# Interface edits in a nanobody designed against a Natrialbaceae ester cyclase

The starting design was a 113-residue nanobody (VHH), modelled against a surface of loops and neighbouring helices on an ester cyclase from Natrialbaceae.

Target sequence: MITTPEENKEIVRKFPEEVISEQNIDLIDEIATEDVIDHHDTFGKTQGREALKETTEYLYEAFSGPSATVKDVVAESNRVAIRWSSRGIHEGEFMGFEPTGKAYVIEVTMFARMKDGKIAERWVLSDTLGMLQQFGVIEQPNS

Starting binder sequence: DVQLQASGGGSVQAGGSLRLSCVASQNASKLFFVGWYRQVPGSQRERVALIFQDLTVYAGSVEGRFTISRDNAKNSIYLQMNNLKPEDSAVYYCRAGNSHSYWGQGTQVTVSS

All structures and binding effects described here were computed predictions, not laboratory measurements. Residues are numbered sequentially along each chain, without an antibody numbering scheme.

Binder residues Phe33, Tyr37, Leu50 and Val57 gathered around the target's Met95-Gly96-Phe97 loop segment. On either side, binder Arg95 and Arg47 formed salt bridges with target Glu93 and Glu98, respectively. Binder Phe52 reached target Met95 and a nearby helix, while binder Phe32 and Gln53 met the target stretch from Asp41 to Gly44. Each variant was made from, and compared with, the best design so far, called the parent.

## F52K

Lysine replaced binder Phe52, a CDR2 residue that lay against target Met95, Thr128 and Leu132. Predicted affinity worsened sharply. The variant could not be placed reliably on the target, probably because a flexible, charged side chain was a poor substitute for a ring in this largely nonpolar site.

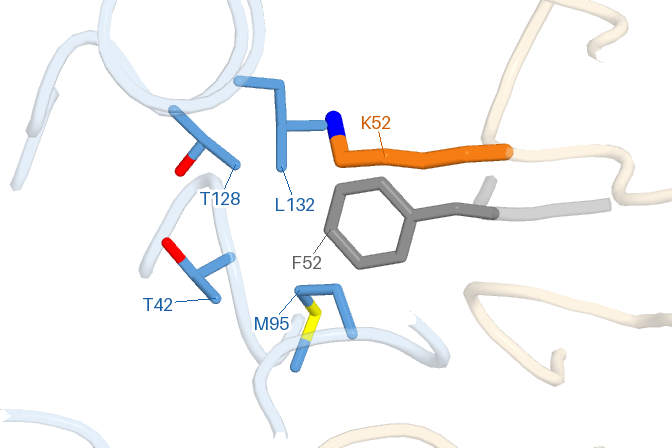
The F52K site, with the old side chain in gray, the new one in orange, and target Thr42, Met95, Thr128 and Leu132 in blue. These views use one predicted model apiece and draw its polar contacts as dashes; the description keeps to bonds found in a majority of the models.

## R95Q

In CDR3, binder Arg95, the salt-bridge partner of target Glu93, became glutamine. The edit strongly destabilized the modelled complex, and no dependable binding arrangement emerged. Glutamine is polar but shorter and uncharged, suggesting that polarity alone could not replace the ion pair.

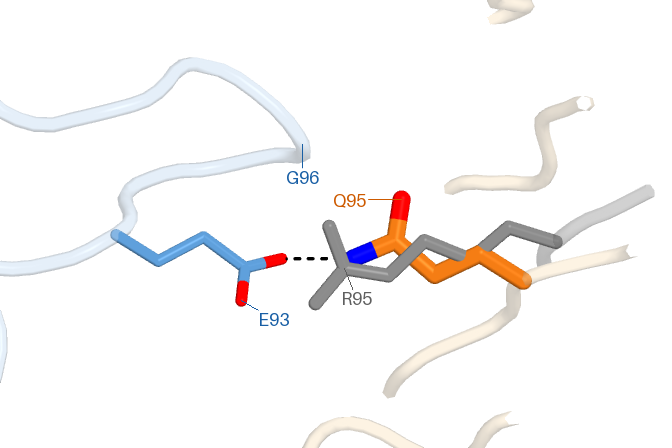
R95Q beside target Glu93 and Gly96.

## Q53S

Binder Gln53 in CDR2, which hydrogen-bonded to the backbone of target Asp41, was shortened to serine. Built into the parent, the edit loosened predicted binding. Serine kept the bond and touched target Thr42, but binder Phe32 traded that threonine for target Glu54, Thr55 and Tyr58. Binder Leu55 also lost target Ile138, and binder Ser99 lost target Thr55. The shorter side chain may have preserved its bond at the expense of the surrounding fit.

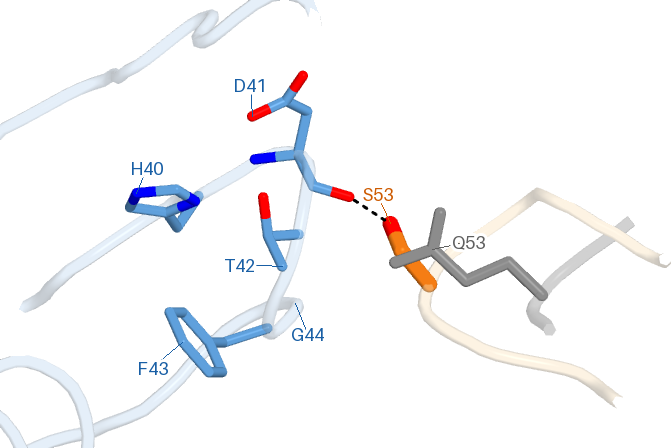
Q53S with the target segment from His40 to Gly44.

## F33Y

Binder Phe33 in CDR1, resting on target Met95 and Gly96, was changed to tyrosine. Computed affinity stayed about level, and the parent was retained. Tyrosine covered the same residues, while binder Ser99 lost contact with target Thr55. The added hydroxyl apparently found no useful partner.

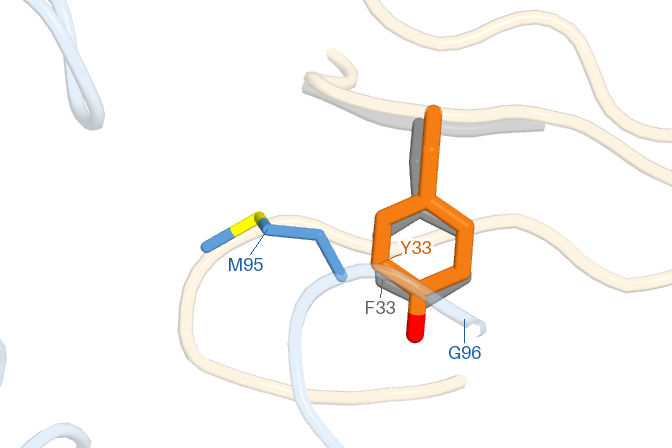
F33Y next to target Met95 and Gly96.

## R95I

Isoleucine took the place of binder Arg95, which had paired with target Glu93. Predicted affinity fell steeply. Ile95 only grazed target Gly96, and the other salt bridge, from binder Arg47 to target Glu98, also disappeared. Binder Ser101 gained a hydrogen bond to target Glu93, but this neutral contact seemed insufficient to replace the charge pairing.

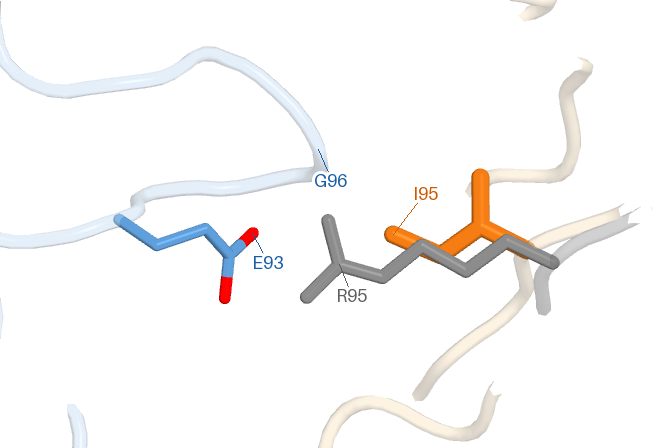
R95I with target Glu93 and Gly96.

## F33W

Binder Phe33, lying over target Met95 and Gly96, was enlarged to tryptophan. The edit stabilized the predicted complex and was carried forward. Trp33 kept the same partners, and binder Asn98 gained packing and a backbone hydrogen bond with target Phe43, although binder Leu55 lost target Ile138. Glycine leaves the backbone accessible to a flat ring, and the broad indole may have covered it better than phenylalanine or tyrosine did.

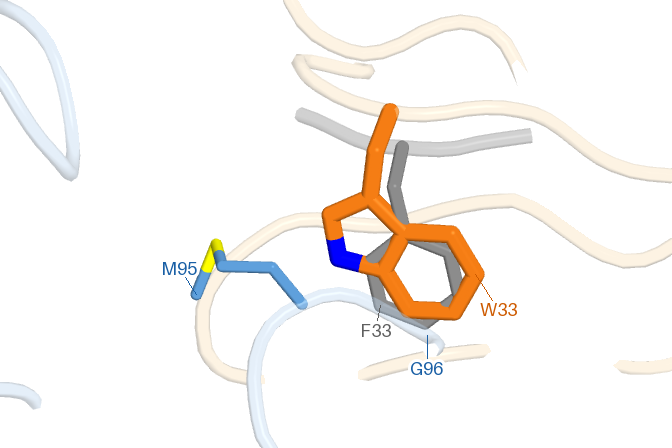
F33W alongside target Met95 and Gly96.

## L50M

Binder Leu50 in CDR2, in contact with target Gly96 and Phe97, became methionine. In the F33W parent, this edit greatly weakened modelled binding. Methionine touched the same residues, and binder Arg47 added a hydrogen bond to the target Gly96 backbone, so the contacts did not explain the loss. Leucine's branched, less flexible shape may have fitted better.

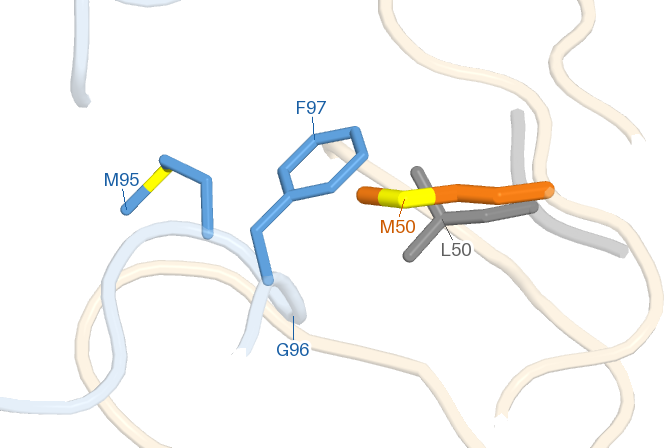
L50M with target Met95, Gly96 and Phe97.

## F52L

Leucine was substituted for binder Phe52, which in this parent touched target Met95, Thr128, Leu129 and Leu132. Introducing it lowered predicted affinity. Leu52 made only marginal contact with target Phe97 and Leu132, and binder Phe32 lost target Gly44. Hydrophobicity alone appeared inadequate without the reach and flat face of an aromatic ring.

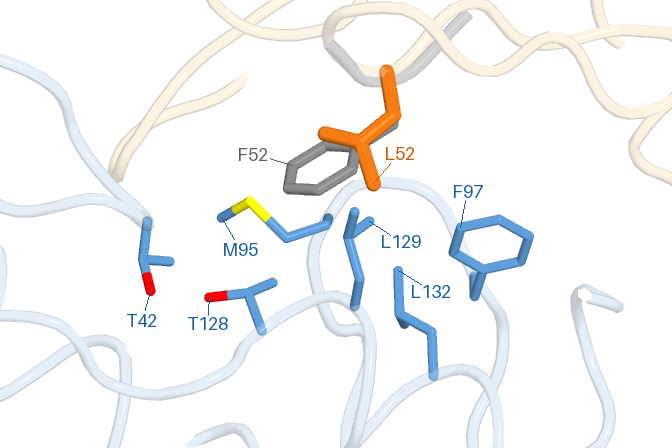
F52L among target Thr42, Met95, Phe97, Thr128, Leu129 and Leu132.

## Q53R

Binder Gln53, bonded to the target Asp41 backbone, was exchanged for arginine. Predicted affinity was roughly maintained, and the edit was not adopted. Arginine made the same backbone bond, while binder Leu55 regained target Ile138 and binder Phe52 lost target Leu129. A long, flexible hydrogen-bond donor seemed to suffice, with no evident benefit from the charge.

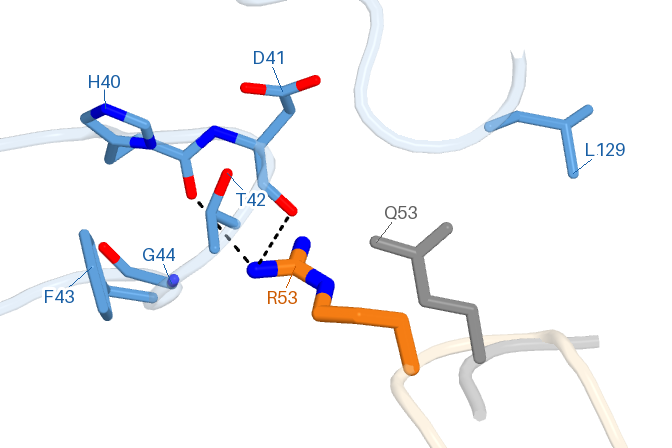
Q53R near target His40 to Gly44 and Leu129.

## R95I in the F33W parent

Binder Arg95, still paired with target Glu93, was again changed to isoleucine, now with binder Trp33 present. The computed complex was severely destabilized, and the variant had no well-defined position on the target. The larger CDR1 ring apparently could not compensate for the missing salt bridge.

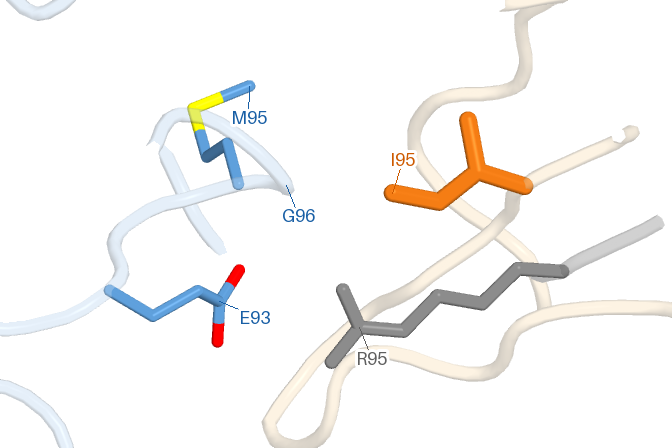
R95I with target Glu93, Met95 and Gly96.

## F52Y

Tyrosine replaced binder Phe52 against target Met95, Thr128, Leu129 and Leu132. The edit tightened predicted binding, making F33W+F52Y the parent. Tyr52 retained all of that packing except with Leu129 and added a hydrogen bond to the backbone of target Thr42. Unlike lysine or leucine, it preserved the ring, which probably filled the nonpolar site while presenting a hydroxyl to its polar edge.

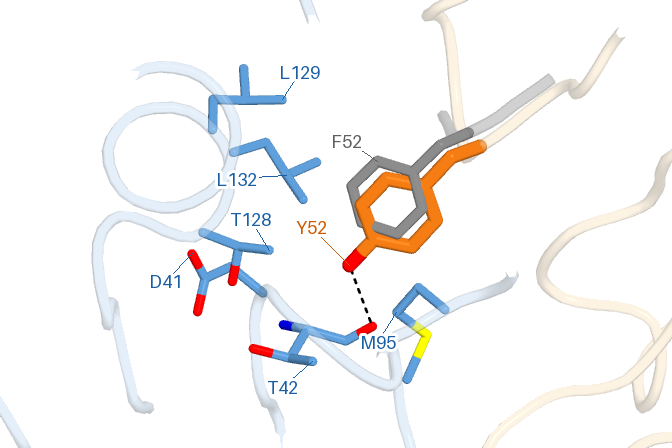
F52Y among target Asp41, Thr42, Met95, Thr128, Leu129 and Leu132.

## N98I

Binder Asn98 in CDR3, which touched target Phe43 and hydrogen-bonded to its backbone, became isoleucine. This lowered computed affinity. Ile98 lost the bond but contacted target Thr42, Phe43, Tyr58 and Met95. Elsewhere, binder Tyr37 and Leu50 lost their contacts with target Gly96, and binder Arg47 lost its bridge to target Glu98. These losses may have outweighed both the wider packing and the new bonds from binder Trp33, Arg47 and Tyr52 to the target backbone.

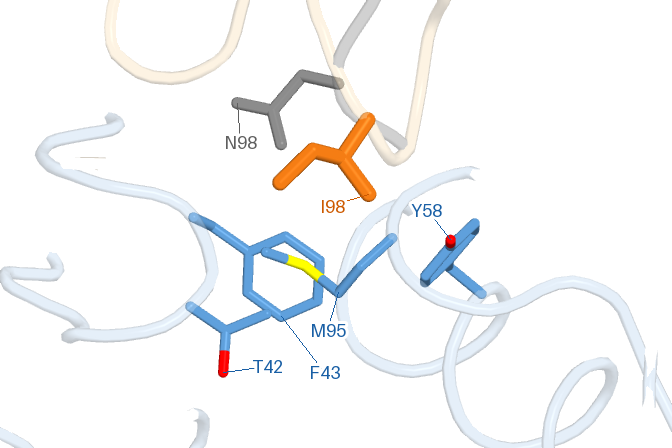
N98I with target Thr42, Phe43, Tyr58 and Met95.

## R95E

Glutamate reversed the charge of binder Arg95, opposite target Glu93. Predicted affinity worsened greatly. The binder shifted, its Glu95 settled against target Gly96, and its Arg47 no longer paired with target Glu98. Repulsion from target Glu93 probably contributed, although the glutamine and isoleucine variants suggested that losing arginine was already costly.

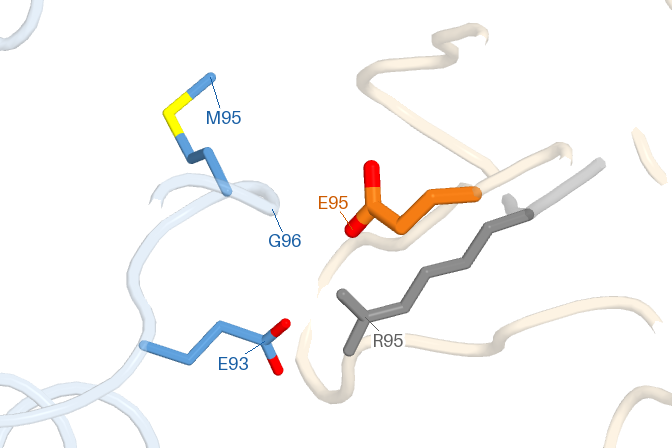
R95E beside target Glu93, Met95 and Gly96.

## Q53Y

Binder Gln53, the partner of the target Asp41 backbone, was changed to tyrosine. The result was a far less stable predicted complex. Tyr53 merely brushed Asp41, and hydrogen bonds from binder Tyr52 to target Thr42 and from binder Ser99 to target Glu54 were also lost. The rigid ring presumably could not adopt the bonding geometry available to glutamine or arginine.

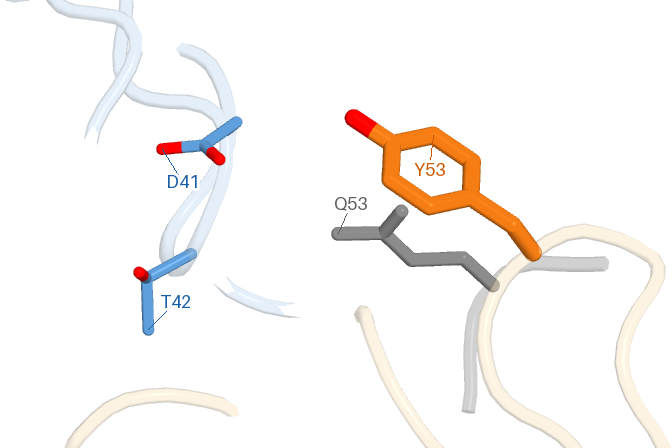
Q53Y next to target Asp41 and Thr42.

## L50R

Arginine replaced binder Leu50, which sat against target Gly96 and Phe97. Placed in the parent, it loosened predicted binding drastically, leaving no reliable bound arrangement. Burying a charge against this nonpolar surface was probably unfavorable, and together with L50M the result suggested little tolerance for longer side chains.

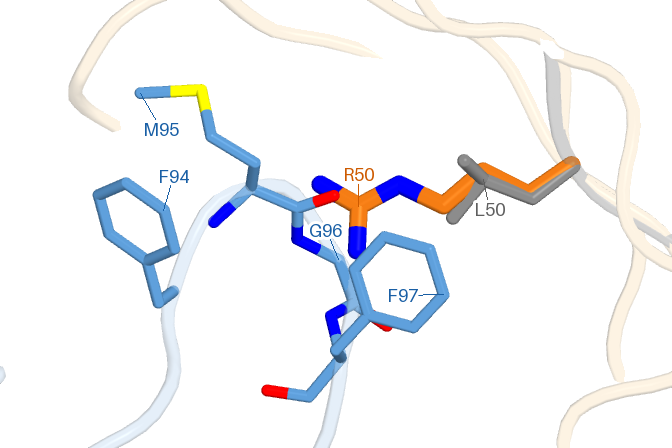
The L50R variant laid onto the parent's pose, with target Phe94, Met95, Gly96 and Phe97.

## N98V

Binder Asn98, still packed against and hydrogen-bonded to target Phe43, was replaced by valine. Introducing the edit reduced modelled affinity. Val98 touched target Phe43, Tyr58 and Met95 without the hydrogen bond. As with isoleucine, new backbone bonds formed elsewhere, but binder Tyr37 and Leu50 lost target Gly96 and binder Arg47 lost target Glu98. The shared pattern suggested that a branched, nonpolar residue here disturbed the hold on the target loop.

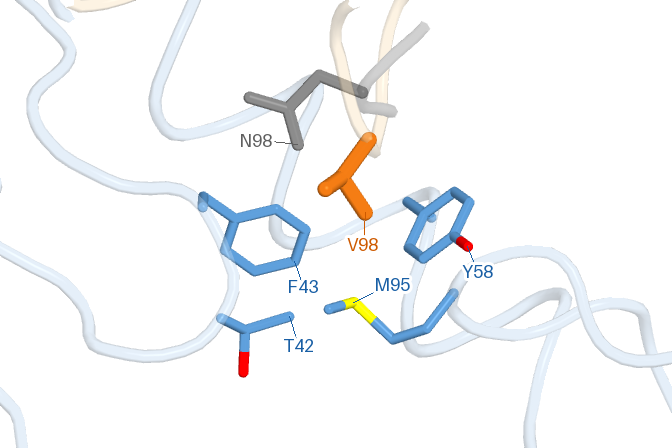
N98V with target Thr42, Phe43, Tyr58 and Met95.

## F32W

Binder Phe32 in CDR1, lying along target Thr42, Phe43 and Gly44, became tryptophan. Predicted affinity improved, and the edit was kept. Trp32 contacted target Phe43, Thr55, Tyr58 and Met95. Binder Gln53 gained a bond to the target Thr42 backbone, binder Ser99 moved its packing from target Phe43 to Glu54, and binder Asn98 lost its contacts with Phe43. The larger ring probably repaid these losses by spanning the target's strand, helix and loop.

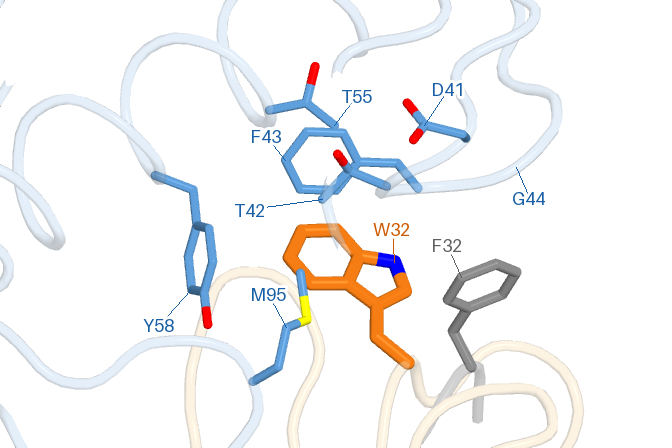
F32W with target Asp41 to Gly44, Thr55, Tyr58 and Met95.

## F32W+F33W+F52Y

The best design overall combined F32W+F33W+F52Y. It was predicted to bind far better than the starting design, and its interface was modelled with confidence.

Final binder sequence: DVQLQASGGGSVQAGGSLRLSCVASQNASKLWWVGWYRQVPGSQRERVALIYQDLTVYAGSVEGRFTISRDNAKNSIYLQMNNLKPEDSAVYYCRAGNSHSYWGQGTQVTVSS

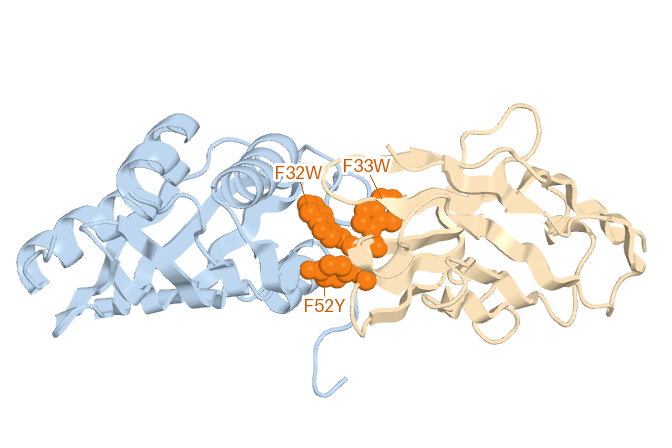
The whole final complex, with the target in pale blue, the binder in pale orange and the side chains changed by F32W+F33W+F52Y as orange spheres.

The predictions favored large aromatic side chains around target Met95. Tryptophan suited binder position 32, where it also reached target Phe43, Thr55 and Tyr58, and position 33, over target Gly96. Binder position 52 favored a ring against target Thr128 and Leu132, preferably tyrosine, which also bonded to the target Thr42 backbone.

They also favored keeping binder Arg95 opposite target Glu93, binder Leu50 against target Gly96 and Phe97, and a long, flexible donor such as glutamine or arginine at binder position 53. Asparagine was preferred at binder position 98, although it was tested only before F32W removed its contacts. The binder's framework residues Tyr37 and Arg47 were never edited, but their bonds to target Gly96 and Glu98 were lost only in variants predicted to be weaker.

On the binder, the predictions argued against removing or reversing the charge at position 95, lengthening the side chain at 50, giving up the ring at 52, placing serine or tyrosine at 53, and using branched nonpolar residues at 98. Added packing appeared to help only when the existing grip on the target loop from Glu93 to Glu98 survived.